Changes to a nanobody directed at indole-3-glycerol phosphate synthase

The target is indole-3-glycerol phosphate synthase from Methanobacteriaceae: MKFTDIIRERERLLEIRKKYQPLAELKENIKRVKLRTDFKKSLRKDEDVSIICEYKPASPSLGEISQLTVGDVVPLFEEGGASAVSVLTEESFFKSNIDNLKLACKITRLPLLRKDFIMDPYQIYEARAYGASAVLLMADIYPDLGEGIEICNYLDMDALVECKNQKEIETAVKAGAEVIGINNRDFNDFKIDLGRTEKMASYVPSNITLVSESGVQTPEDVHFLSELGVDALLVGSSIMKSSNILEKVNSLVLAGKNSKTGRSKGQR

The starting nanobody, numbered sequentially along its chain, is: QVQLQESGGGLVQAGGSLRLSCAASGSISIFFEYTWYRQAPGKQREWVATMLSNGEPSYASSVEGRFTLSRDNAKNTVYLQMNSLKPEDTAVYYCNLDVFLRDYWGQGTQVTVSS

All structures and outcomes described here are computed predictions, and none has been measured.

The first variant combines E33P in CDR1 with L52W and N54H in CDR2, and predicted binding is weaker than for the starting design. Originally, binder E33 forms a salt bridge with target K102, while L52 rests against target D99 and N54 grazes it. Proline removes the charge and tryptophan adds bulk, but the variant has no reliable pose to show which matters.

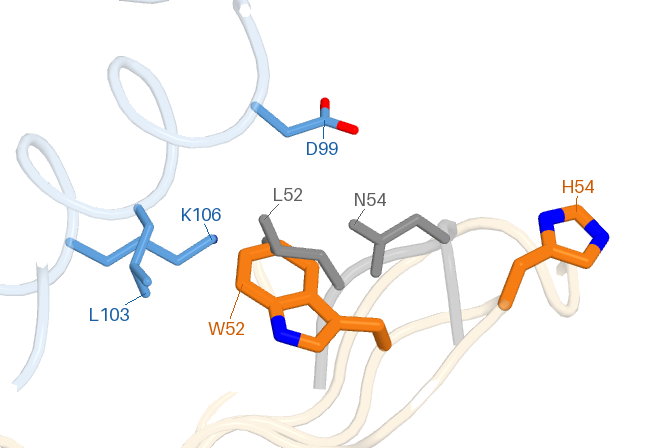
L52W and N54H are overlaid on the earlier pose near target D99, L103 and K106, with old side chains gray, new ones orange and target residues blue. Dashes in these pictures mark polar contacts in a single prediction; only those that persist from model to model count as bonds in the text.

With T50I and L52S in CDR2 and F100I in CDR3, the predicted effect is strongly negative. Binder T50 lies against target L103 and K106, and F100 only brushes target R32. The new contacts are uncertain, though isoleucine may crowd position 50 and serine would offer less surface to target D99.

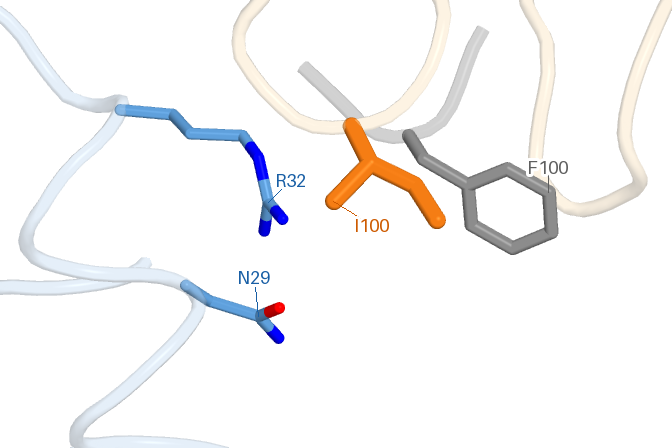
F100I is superimposed on the earlier pose beside target N29 and R32.

The combination of L52Y, N54T and the CDR3 change L101R is computed to be highly unfavorable. Binder L101 normally sits against target N29. Arginine would bring a positive charge near target R32, a possible source of repulsion, although the variant cannot be placed with confidence.

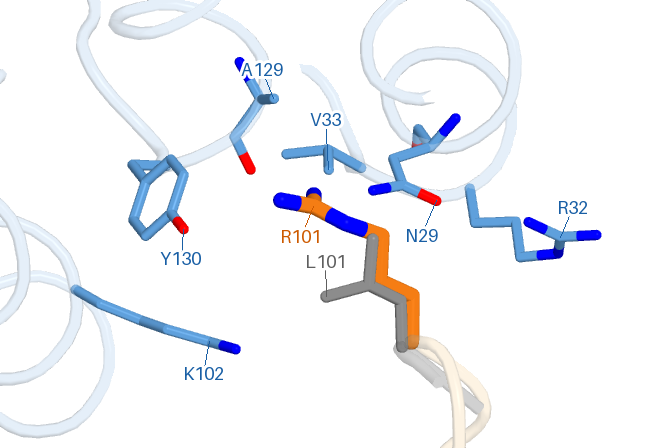
L101R is laid onto the earlier pose among target N29, R32, K102 and Y130.

Three CDR2 changes, T50N, N54Y and Y59H, make predicted binding much weaker. Binder N54 and Y59 only skim target D99 and G71, whereas T50 has firmer contacts. No dependable pose emerges, but the more polar asparagine may be a poor neighbor for target L103.

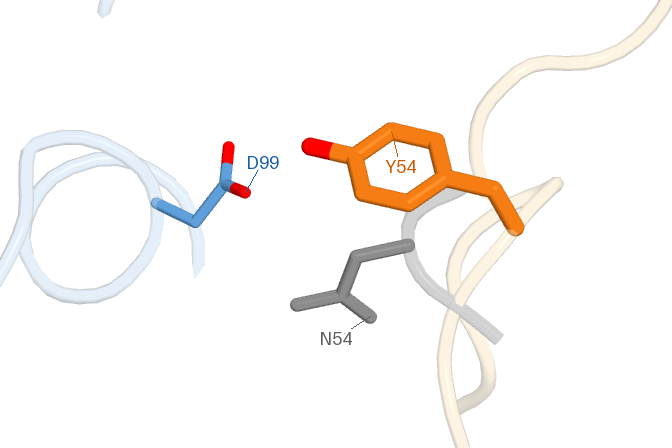
N54Y is shown on the earlier pose next to target D99.

Pairing E33V with D98N in CDR3 has a large negative predicted effect. The two binder acids form salt bridges with target K102 and K106, respectively. Removing both charges without compensating contacts plausibly explains why the variant finds no clear position on the target.

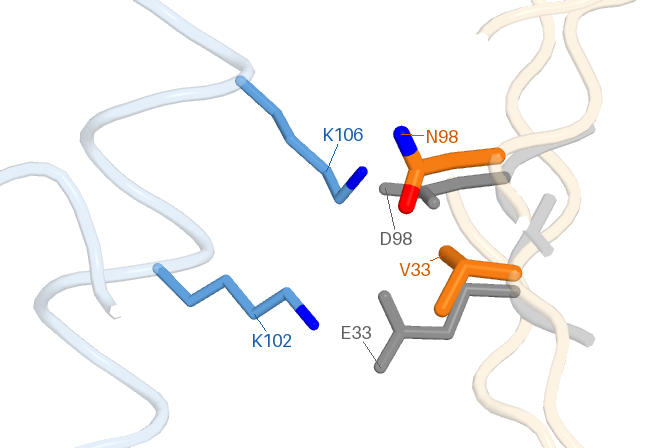
E33V and D98N are overlaid on the earlier pose with target K102 and K106.

For T50V, D98V and L101W, predicted binding is much weaker. Valine at 98 cannot keep the salt bridge to target K106, and tryptophan needs more room than leucine beside target N29. Either could contribute, as the new arrangement is unresolved.

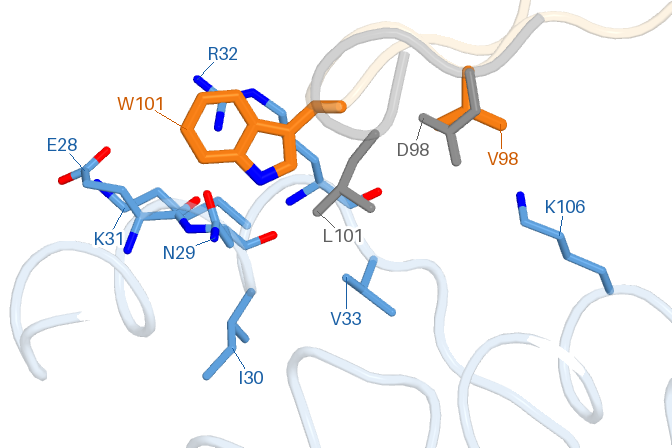
L101W and D98V are set on the earlier pose near target N29, R32 and K106.

A variant carrying E33D, L52V and Y59G is computed to be unfavorable. All three side chains become shorter, so position 33 keeps its charge but may reach target K102 less easily, and contact with target D99 and G71 may diminish. The pose is too uncertain to confirm this.

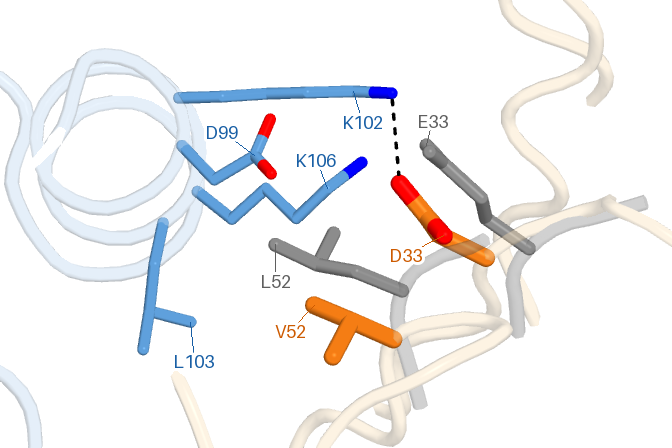
E33D and L52V appear with target D99, K102, L103 and K106.

Together, I30R and E33L in CDR1, P57I in CDR2 and F100Y in CDR3 weaken predicted binding. Binder I30 and P57 have no consistent target contact, and F100 has little. The bridge from E33 to target K102 is the most evident loss, but no trustworthy pose shows what replaces it. The starting sequence remains the best design so far.

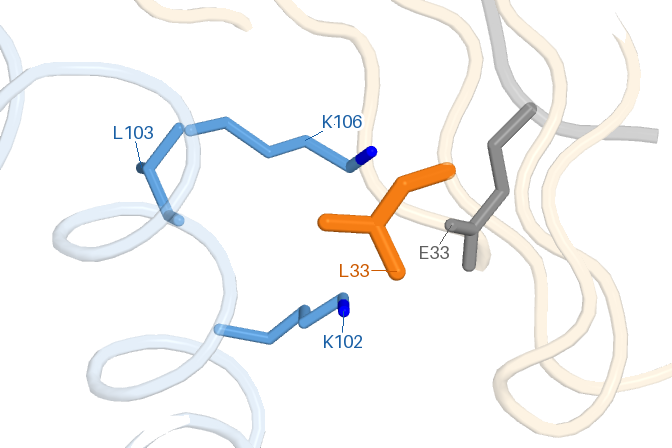
E33L is drawn beside target K102, L103 and K106.

The CDR3 changes F100H and L101E have a positive predicted effect. H100 lies against target R32, which phenylalanine only brushed, and position 101 moves its contact from target N29 to R32. Glutamate may suit this basic neighbor, although no salt bridge is seen and neither change is tested alone. Elsewhere, binder L52 gains contact with target K102 and T50 loses contact with target K106. Both changes are carried forward.

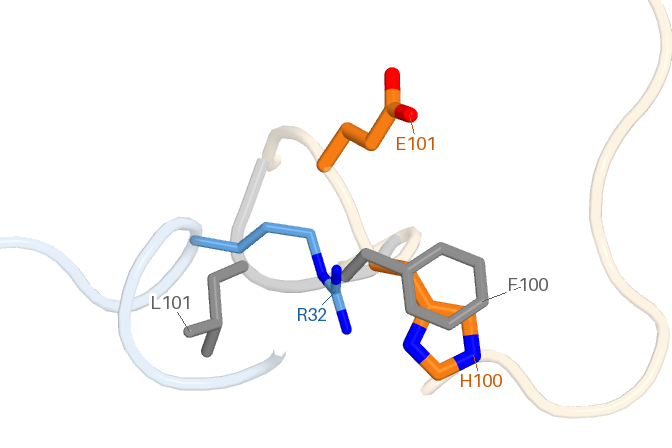
L101E and F100H are shown at target R32, with the old binder laid onto the new pose.

On this background, E33L with the reversion E101L makes predicted binding much weaker. Binder E33 now bridges both target K102 and K106, and E101 rests on target R32. The variant has no reliable pose, possibly because it removes two acids facing basic residues without gaining enough packing in return.

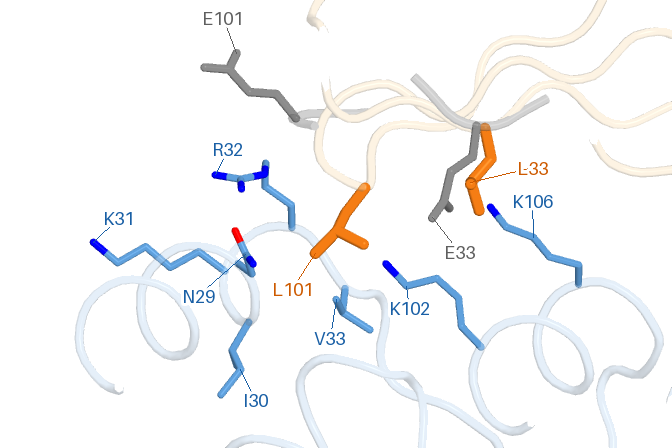
E33L and E101L are superimposed on the earlier pose near target N29, R32, K102 and K106.

Combining E33V with D98E and D103N in CDR3 leaves predicted binding essentially unchanged. V33 only grazes target K106, but the longer E98 bridges both target K102 and K106, apparently taking over the role of E33. Position 103 trades a salt bridge with target K34 for a hydrogen bond to K106. Binder N96 and E101 gain hydrogen bonds, while L52, N54 and H100 lose contacts. These changes are not retained.

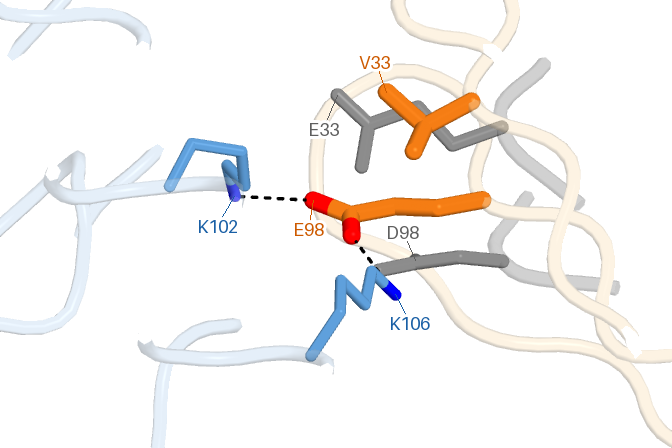
D98E and E33V are drawn with target K102 and K106.

The set T35A, N54Y and E101H is computed to be very unfavorable. In the best design so far, T35 in CDR1 lightly touches target K106, N54 hydrogen-bonds to target D99, and E101 meets target R32. Losing that hydrogen bond or the negative charge could be responsible, though the new contacts cannot be established.

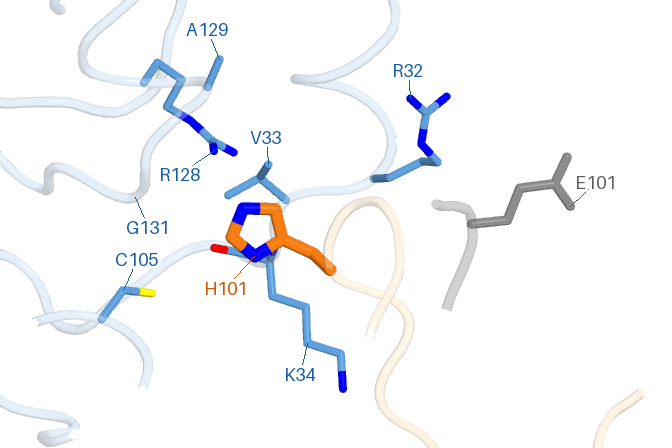
E101H is overlaid on the earlier pose near target R32, K34 and R128.

With E33L, P57I and D98W, predicted binding is much stronger. The salt bridges from positions 33 and 98 disappear and the nanobody shifts. L33 now lies against target D99, K102 and K106, W98 against target K102 and Y130, and I57 just reaches target T69. In CDR1, binder I30 and F31 gain contact with target Y20, and F31 also with target R17. Binder Y37 and N54 lose their hydrogen bonds, and L52 leaves target K102.

Lysine has a long hydrocarbon stem, so nonpolar packing can plausibly replace charge pairing here. Because E33L and P57I already appeared together in an unfavorable variant, W98 may be what allows the new arrangement, although the backgrounds differ and no variant isolates it. All three changes are kept.

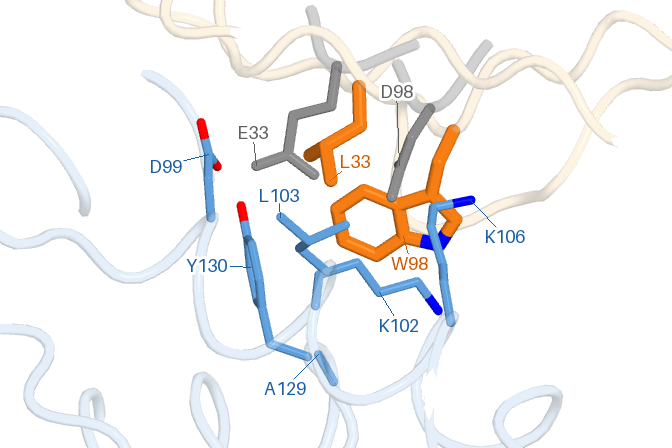
E33L and D98W are shown among target D99, K102, K106 and Y130, with the old binder laid onto the new pose.

The predicted effect of S58T in CDR2 with W98L and E101Q is strongly negative. Beforehand, binder S58 hydrogen-bonds to target T69 and the G71 backbone, and E101 to target Q21 and N29. Threonine and glutamine can still form such bonds, whereas leucine lacks the broad ring that W98 lays against target K102 and Y130. That loss is a reasonable suspect, but the variant's placement is uncertain.

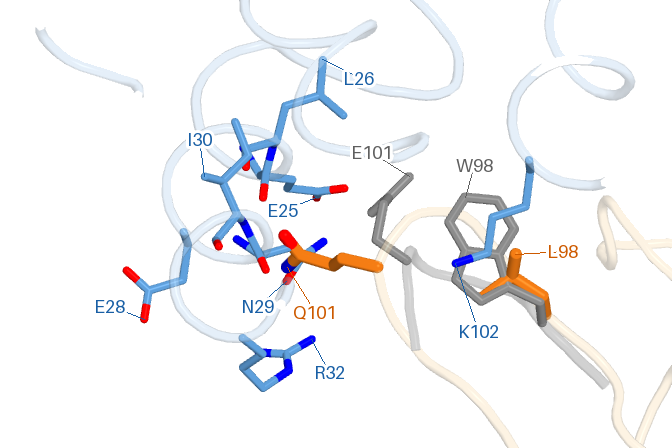
E101Q and W98L are set on the earlier pose near target L26, N29, R32 and K102.

A variant with I57K, S58V and Y59M in CDR2 and E101L in CDR3 is computed to be favorable. V58 gives up the serine's hydrogen bonds and fits against target T69 and L103, while binder L52 loses contact with L103. K57 makes no lasting contact, and M59 stays at the margin of target G71 and D72.

Binder L101 keeps the glutamate's packing against target L26 and N29 and extends it to Q21, E25 and Y130, while its backbone hydrogen-bonds to target N29 and R32. E101L earlier belonged to a very unfavorable variant, which suggests that its value depends on the pose and the accompanying residues. All four changes enter the best design so far.

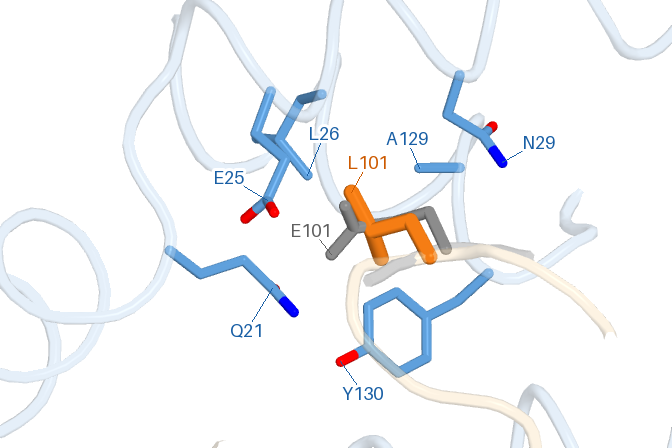
E101L appears among target Q21, E25, L26, N29 and Y130.

Introducing E56S in CDR2 with W98D and H100R makes predicted binding much weaker. S56 loses a marginal contact with target N97. D98 forms salt bridges with target K102 and K106, and R100 forms one with target E25 and hydrogen-bonds to the target Y20 backbone. However, the nanobody shifts, and despite new contacts from binder F32, Y37 and Q44, its I30 and F31 leave the target patch at R17 and Y20. The added charge pairs seem not to compensate for the lost packing, and the changes are discarded.

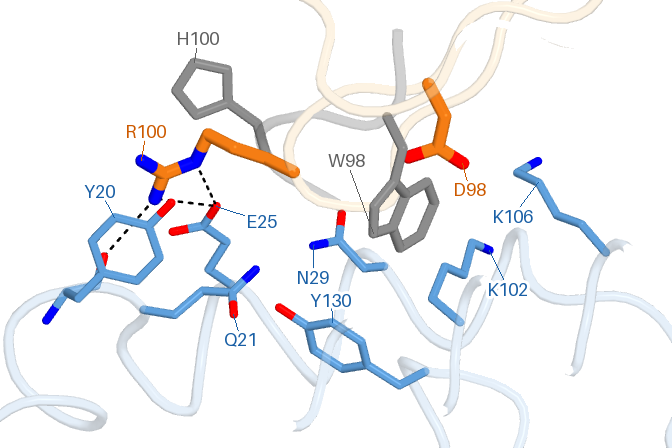
W98D and H100R are drawn with target Y20, E25, K102, K106 and Y130.

The best design overall carries E33L, P57I followed by I57K, S58V, Y59M, D98W and F100H, with position 101 back at leucine. Its interface is modelled with confidence, and its predicted binding is much stronger than at the start. Its sequence is: QVQLQESGGGLVQAGGSLRLSCAASGSISIFFLYTWYRQAPGKQREWVATMLSNGEKVMASSVEGRFTLSRDNAKNTVYLQMNSLKPEDTAVYYCNLWVHLRDYWGQGTQVTVSS

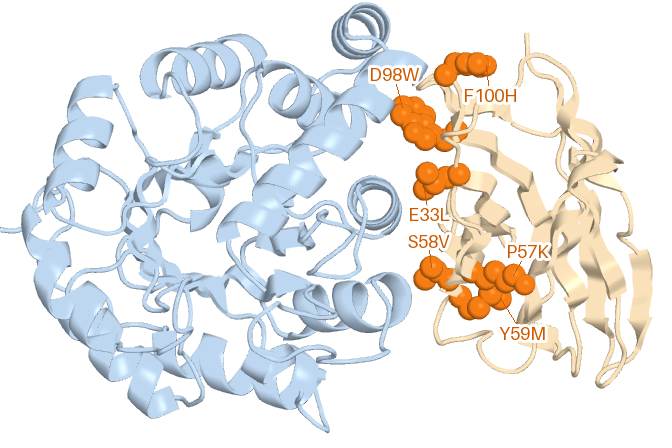
The whole final complex is shown with the target pale blue, the binder pale orange and side chains that differ from the start as orange spheres.

For this target, the predictions favor broad nonpolar packing across the exposed helices. At the center, they favor leucine at binder position 33 together with a large aromatic residue at 98, covering target K102 and K106, with N96 supplying a hydrogen bond to K106. Hydrophobic I30 and F31 cover the target's R17 and Y20 patch, and L101 fills the space by target L26, N29 and Y130. Framework W47, with T50 and V58, surrounds target L103, while L52 and the hydrogen-bonding S53 meet target D99. Positions 57 and 59 contribute little direct contact.

The predictions argue against removing the acids at 33 and 98 without replacement packing, and against exchanging W98 for a smaller residue, even one that restores salt bridges. Variants that alter T50, L52 or N54, or put arginine, histidine, glutamine or tryptophan at 101, are also computed to be unfavorable. Since every variant contains several changes, these preferences are better supported as combinations than as rules for single positions.